The target is SH3 domain-binding glutamic acid-rich-like protein.

Target sequence: MVIRVFIASSSGFVAIKKKQQDVVRFLEANKIEFEEVDITMSEEQRQWMYKNIPPEKKPAQGNPLPPQIFNGDRYCGDYDTFFESKESNTVFSFLGLKPRLAS

Starting nanobody, numbered sequentially along the chain: QWQLVESGGGLVQAGGSLRLSCTASGFDLSGYIVAWYRQTAGNEREWVAFINSVGDTKYAKSVKGRFTISRDNAKNTVYLQMNSLKPEDTAVYYCATFLFIGGALGDFHWGQGTPVTVSS

Predicted starting complex, target first:
Amino acid sequence: MVIRVFIASSSGFVAIKKKQQDVVRFLEANKIEFEEVDITMSEEQRQWMYKNIPPEKKPAQGNPLPPQIFNGDRYCGDYDTFFESKESNTVFSFLGLKPRLAS
Amino acid sequence: QWQLVESGGGLVQAGGSLRLSCTASGFDLSGYIVAWYRQTAGNEREWVAFINSVGDTKYAKSVKGRFTISRDNAKNTVYLQMNSLKPEDTAVYYCATFLFIGGALGDFHWGQGTPVTVSS
């Protein structure tokens, strides 16, 4: 199973760009294997993402905001839930990964 | 009433050039992101390039250095200049437009396509 981060490279919104980068940089810093999936570049992957976010996690209006995070086919969450998982020290559980070795 | 119309496709020899146009009617293209895709029979559409509303561009690795996307908002048109064409560039080329709405990627609006054939 590999972590997948769905992003939109065509976004001009600075806040969205930073959120996408923050997720990617966190995964890189922790040496977590992942792939970026660019929904601008792939209609199939864009439709897959929309279909595979649980209905109760989708916004009431419009489309889900990038970034969106999956572990294989399992939905992990959006940026806000990712950020909360870092603050509550549960980010590996959020990603569906085993906790890192104790220091 | 609104539509996108691609034009400029045709038959060209390898090493040649074509200029595709994507012209919008019934709406103003200037605020939209415009992307080119291409498709061969039995395959999914492959992204080629995009240009955003402020003129930033990005290209697929397979076309970088050979293709140039540009926009002319006064003519409500986006162009794809294709140079050094190869037989593997043979496809139906589509343009699509979209916006970001509240930071999320909005729905795509597609043209009907223009065929390009590159003979060896």

All structures and outcomes here are computed predictions, not measurements, and real binding may differ.

## Round 1: I33V

The first substitution shortens I33 in the binder's CDR1. The starting design cannot be placed reliably on the target, so no contacts can be assigned to the isoleucine. Predicted binding is improved, and the variant becomes the incumbent, the best design so far. V33 rests against target S10, suggesting that this spot suits a branched side chain one carbon smaller than isoleucine.

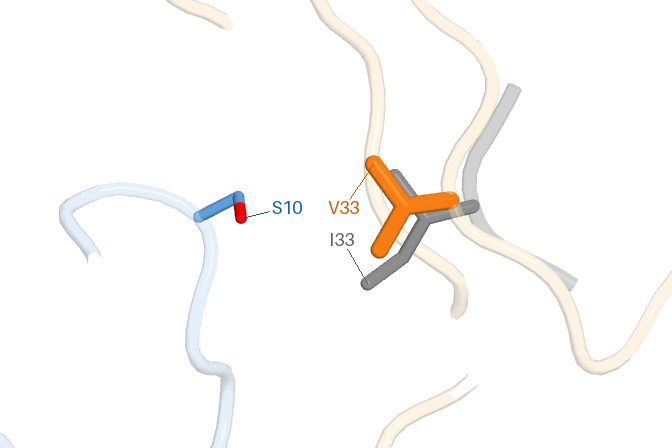
I33V beside target S10, with the old side chain in gray, the new one in orange and target residues in blue. Only one of the repeated predictions is pictured each time, with dashes for its possible hydrogen bonds; the description keeps to bonds found in a majority of the models.

## Round 2: I101S

I101, in CDR3, has no consistent contact with the target. With serine there, the design ranks far worse and is discarded. The model no longer settles on a binding mode, a loss that direct contacts do not explain.

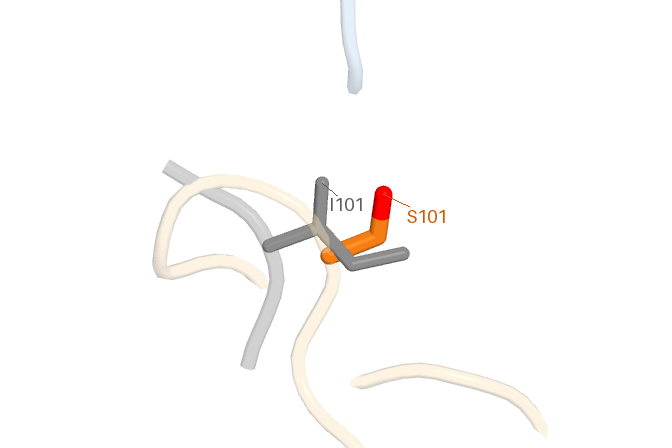
I101S, with no target residue near enough to draw.

## Round 3: V54D + D56E + I101S

Two CDR2 substitutions now accompany I101S. V54 grazes target G12, D56 forms a salt bridge with target K17, and I101 has no steady partner. The combination is strongly disfavored by the calculation. No reliable complex emerges, and since I101S alone has that effect on this incumbent, the result says little about the CDR2 changes.

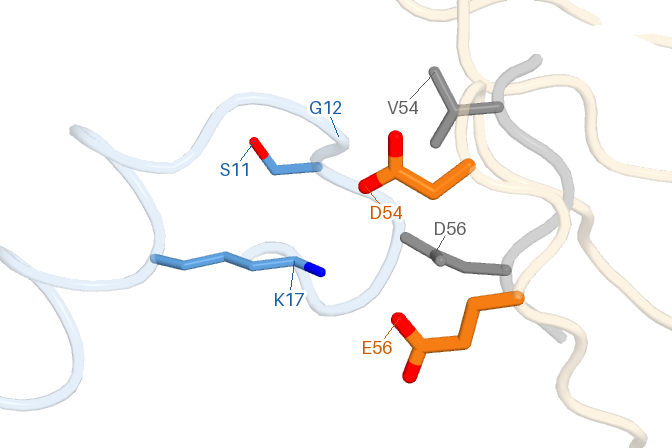
D56E and V54D with target S11, G12 and K17.

## Round 4: Y32F + G103D + G106S

In CDR1, Y32 makes no lasting contact. In CDR3, G103 lightly touches target F13, I16, L65 and P66, while G106 brushes target N63. The variant is predicted to bind better, and all three substitutions carry forward.

F32 still has no steady partner, D103 grazes target L65, and S106 makes a backbone hydrogen bond to target N63. Nearby packing shifts: binder F100 gains target I16 and L65, binder A104 trades target N63 and L65 for P59, and binder F98 loses target S10. Replacing two flexible glycines may favor a better-fitting loop shape, though no single substitution can be credited.

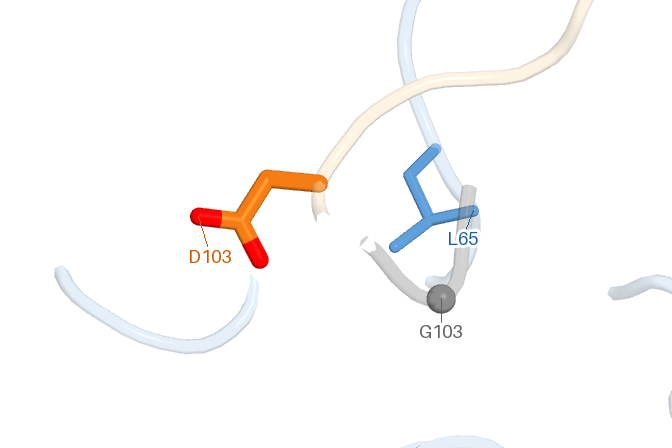
G103D near target L65, with the old binder overlaid on the new pose.

## Round 5: N52Y + V54T + F100L

In CDR2, N52 hydrogen-bonds to the backbone of target S10, and V54 skims target G12. F100 in CDR3 packs against target A8, S10, S11, F13, I16 and L65. Predicted binding is sharply reduced, so the incumbent stays. The variant has no dependable placement. Tyrosine may be too bulky to reproduce the asparagine's bond, and leucine may underfill the phenylalanine's site, but the effects cannot be separated.

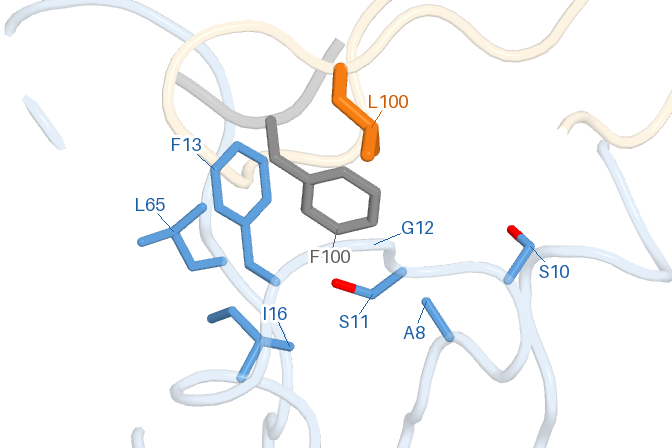
F100L among target A8, S10, S11, G12, F13, I16 and L65.

## Round 6: D103G + S106K + F108P

These substitutions all fall in CDR3, where D103 grazes target L65, S106 makes its backbone hydrogen bond to target N63, and F108 lies against target R46. Together they are predicted to be highly damaging. The model cannot position this binder with confidence. Proline removes an aromatic surface and constrains the backbone, while glycine loosens it, so a changed loop shape is one plausible cause.

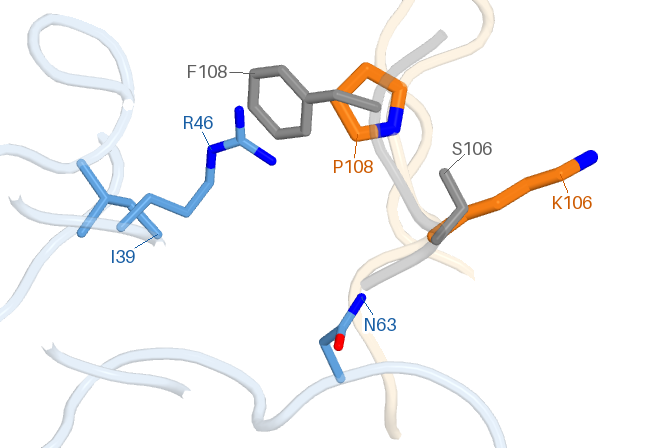
F108P and S106K with target I39, R46 and N63.

## Round 7: V33I + D103G

Two starting residues return, replacing V33, which rests on target S10, and D103, which just reaches target L65. The pair ranks far below the incumbent. No clear binding mode remains. This fits the preference for valine in round 1, although the restored glycine may also contribute.

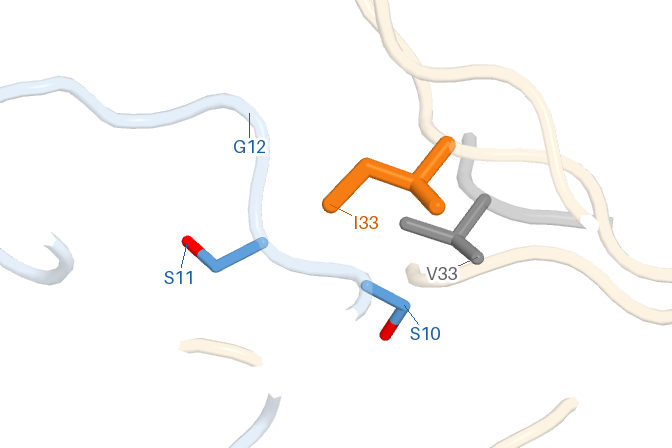
V33I beside target S10, S11 and G12.

## Round 8: D56E + I101S

D56, the salt-bridge partner of target K17, is lengthened by one carbon, and I101, still without a steady contact, becomes serine. Predicted binding is improved, and both substitutions enter the incumbent.

E56 keeps the salt bridge, and S101 lightly touches target F13 and L65. Binder F100 exchanges target L65 for P66, while binder L105 shifts its packing from target L65 and P66 to N63. Because I101S is damaging in round 2, its effect appears to depend on context. The round 4 changes may let the loop accommodate serine, or glutamate's longer reach may compensate for it.

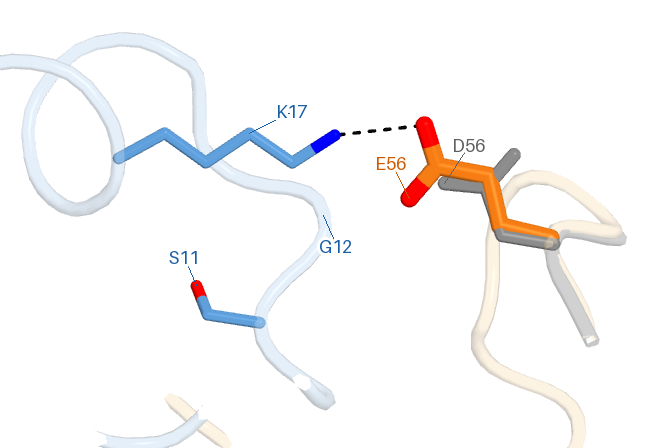
D56E with target S11, G12 and K17.

## Round 9: V33I + A104G

V33 sits against target S10, and A104 in CDR3 against target P59 and G62. The variant is predicted to bind much worse and is dropped. Its position on the target is uncertain. Isoleucine may again crowd S10, while glycine would remove a packing methyl group and make the loop more flexible.

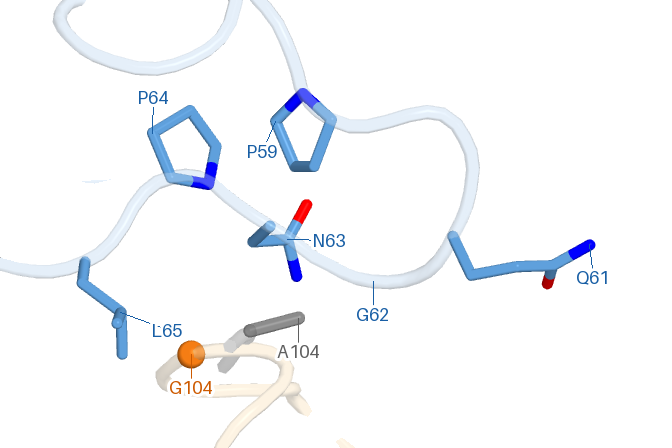
A104G with target P59, Q61, G62, N63, P64 and L65.

## Round 10: F50E + L105T + F108Y

F50 in CDR2 covers target S9, S10 and T40. In CDR3, L105 engages target N63 through packing and backbone hydrogen bonds, and F108 leans on target R46. The calculation strongly disfavors the combination and finds no trustworthy arrangement for it. Burying a charge in place of F50's ring could be costly, but all three sites contact the target and any could be responsible.

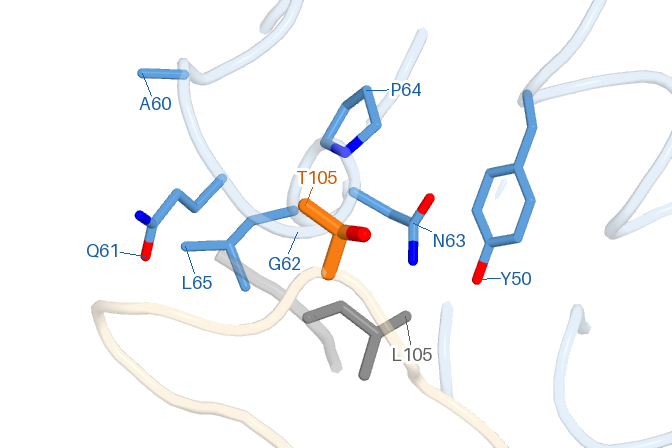
L105T, with the variant overlaid on the earlier design's pose, beside target Y50, A60, Q61, G62, N63, P64 and L65.

## Round 11: G31N

G31 in CDR1 has no regular contact with the target. Asparagine here greatly reduces predicted binding, so glycine stays. The complex becomes uncertain, and contacts offer no explanation. Perhaps the loop needs glycine's small size or backbone freedom.

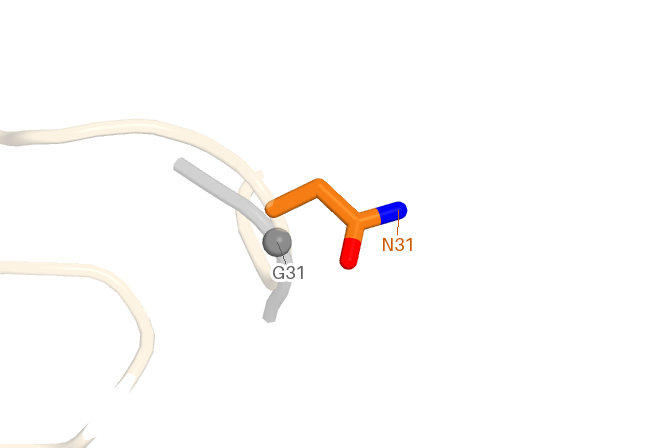
G31N, with no target residue within drawing distance.

## Round 12: L29I + V34T + G102R

Neither L29 nor V34 in CDR1 contacts the target steadily, and G102 in CDR3 only brushes target L65. This variant ranks better and takes over as the incumbent. I29 and T34 likewise have no steady partners, and R102 only brushes the same leucine. The contacts leave the gain unexplained, though an indirect effect on loop shape is possible.

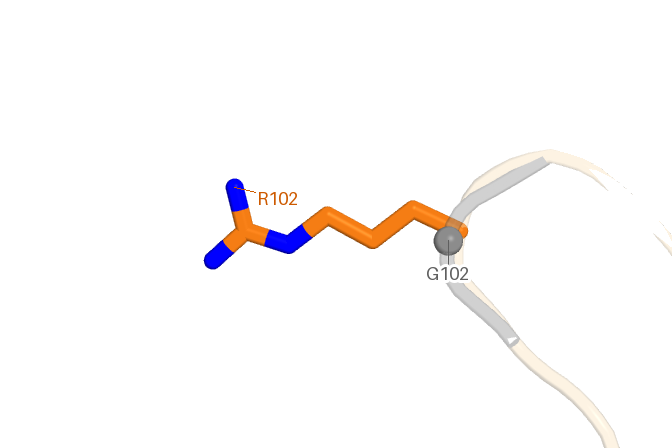
G102R, with no target residue close enough to be shown.

## Round 13: V33I + D103G

The round 7 pair is applied to the current incumbent, where V33 packs against target S10 and D103 skims target P59 and L65. Once more it is predicted to be very damaging. No reliable placement is found, so the intervening substitutions apparently do not relieve the need for V33, D103 or both.

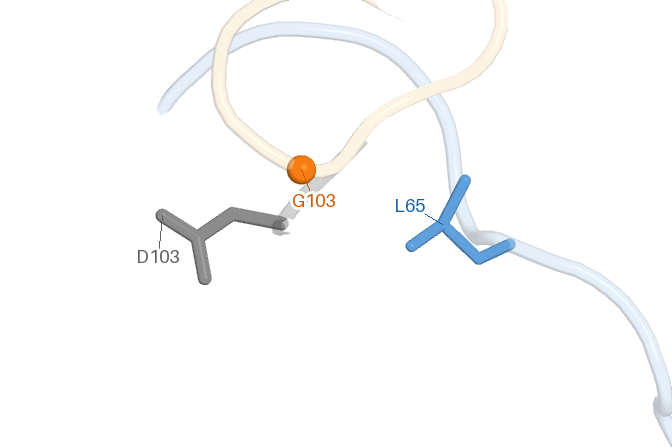
D103G beside target L65.

## Round 14: E56I + F100K

E56 pairs with target K17, and F100 nestles among target A8, S11, F13, I16 and P66. Predicted binding is greatly reduced, and neither substitution is kept. The model finds no convincing complex. Isoleucine cannot form the salt bridge, and lysine would bring a charge into a largely nonpolar patch; either could account for the loss.

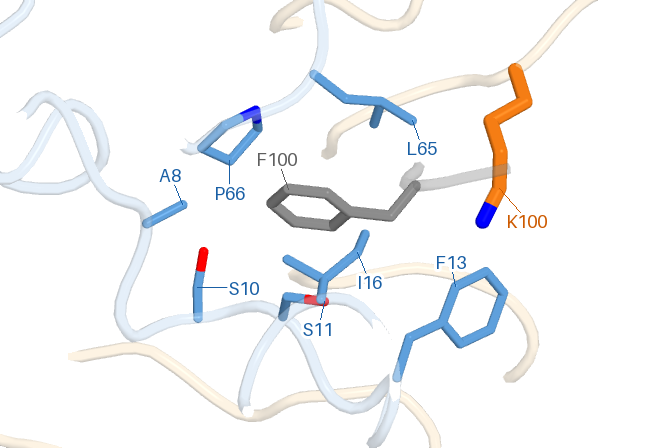
F100K, with the variant overlaid on the earlier design's pose, among target A8, S10, S11, F13, I16, L65 and P66.

## Round 15: S106A

In this incumbent, S106 makes only a glancing contact with target N63. The alanine variant ranks worse, so serine remains. A106 keeps that light touch, and binder W110 gains packing against target E43. These contacts do not explain the decline, although a hydroxyl may suit the polar surroundings better.

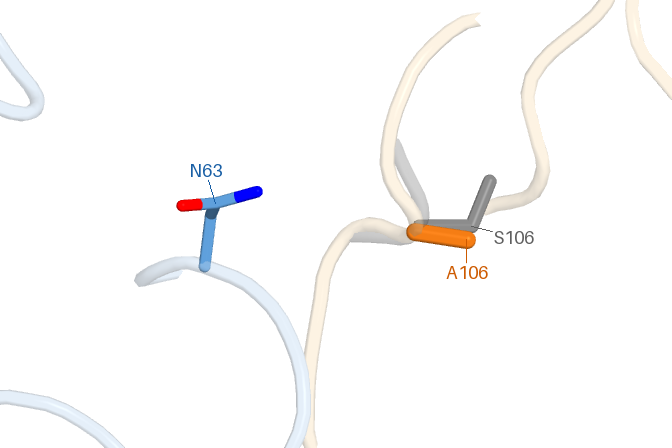
S106A next to target N63.

## Round 16: F100L + L105R

F100 occupies the patch formed by target A8, S11, F13, I16 and P66, while L105 packs against and hydrogen-bonds to target N63. The double substitution is predicted to bind far worse. Its binding mode is unresolved. As in round 5, leucine may fail to replace the broad aromatic ring, but a long, charged arginine could also disturb the backbone pairing with N63.

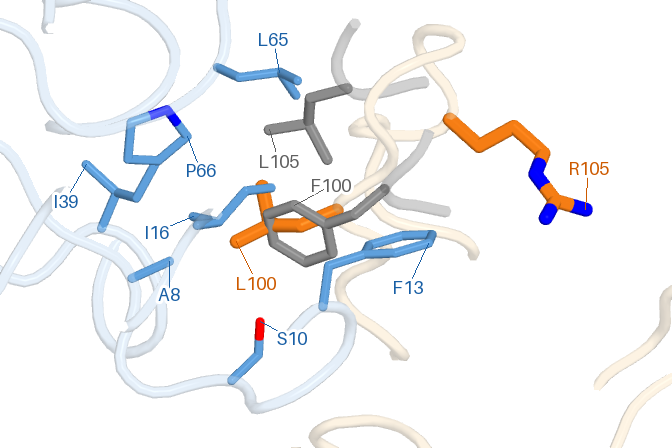
F100L and L105R with target A8, S10, F13, I16, I39, L65 and P66.

## Round 17: F108E

Glutamate replaces F108, which lies against the positively charged target R46. The calculation disfavors the change, and the incumbent stands.

E108 packs against target R46, forms a salt bridge with it and hydrogen-bonds to target Q47, but also approaches the like-charged target E43. Binder Y37 and F98 gain contacts with R46, and binder L105 gains one with target Y50. Meanwhile F98 loses target S10, and L105 loses a backbone hydrogen bond to target N63. Repulsion, the cost of stripping water from a charge and these losses may outweigh the new salt bridge.

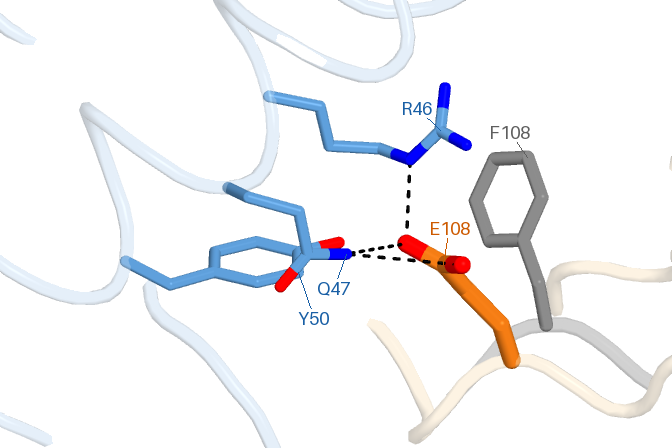
F108E with target R46, Q47 and Y50.

## Round 18: F108M

Methionine offers an uncharged alternative to F108 against target R46. Predicted binding is reduced, and phenylalanine is retained. M108 still packs against the arginine. Since glutamate and methionine both keep this contact yet rank lower, a flat, rigid ring may be the better partner, possibly through a cation–π interaction.

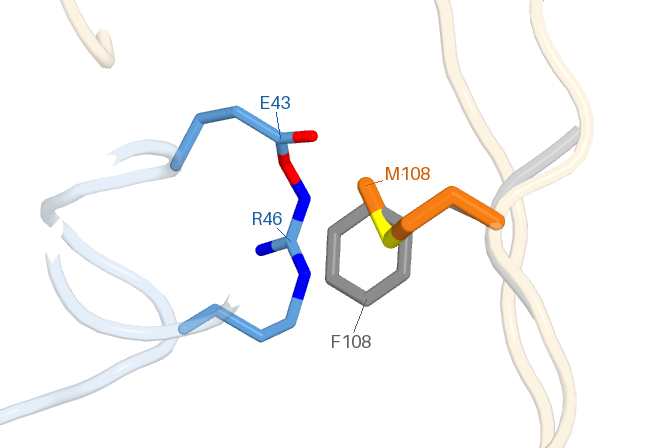
F108M with target E43 and R46.

## What the predictions favor

The best design is the incumbent from round 12. It carries L29I + Y32F + I33V + V34T + D56E + I101S + G102R + G103D + G106S, ranks far better than the start and has a confidently predicted interface.

Final sequence: QWQLVESGGGLVQAGGSLRLSCTASGFDISGFVTAWYRQTAGNEREWVAFINSVGETKYAKSVKGRFTISRDNAKNTVYLQMNSLKPEDTAVYYCATFLFSRDALSDFHWGQGTPVTVSS

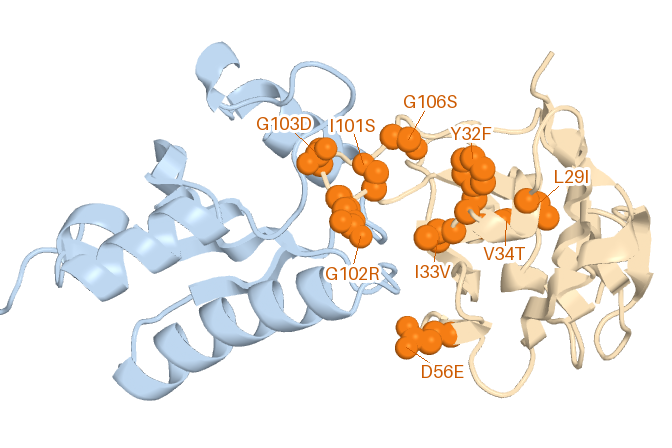
The whole final complex, with the target in pale blue, the binder in pale orange and side chains that differ from the start as orange spheres.

Around target S10, the predictions favor a compact valine at binder position 33, alongside aromatic F50 and F98 and the hydrogen-bonding N52. The largely nonpolar patch around target F13, I16 and P66 appears to suit phenylalanine at 100, and target K17 pairs with an acidic residue at 56. The evidence at 50, 52, 56 and 100 comes only from combined substitutions.

Further along CDR3, binder A104 fits against target P59 and G62, and the L105 backbone and D107 hydrogen-bond to target N63. Serine is favored over alanine at 106, and phenylalanine over glutamate or methionine at 108, facing target R46. The framework also takes part, though it is untested: binder Y37 hydrogen-bonds to the backbone of target T40, binder W47 and K58 pack against target M41, and binder E44 lies near target E44, a possible repulsion.

The calculations argue against isoleucine at 33 and asparagine at 31. They also disfavor combinations that put charges in place of F50 or F100, or glycine at 103 or 104. Positions with little direct contact still matter, and as position 101 suggests, their substitutions are best judged in the context of the surrounding sequence.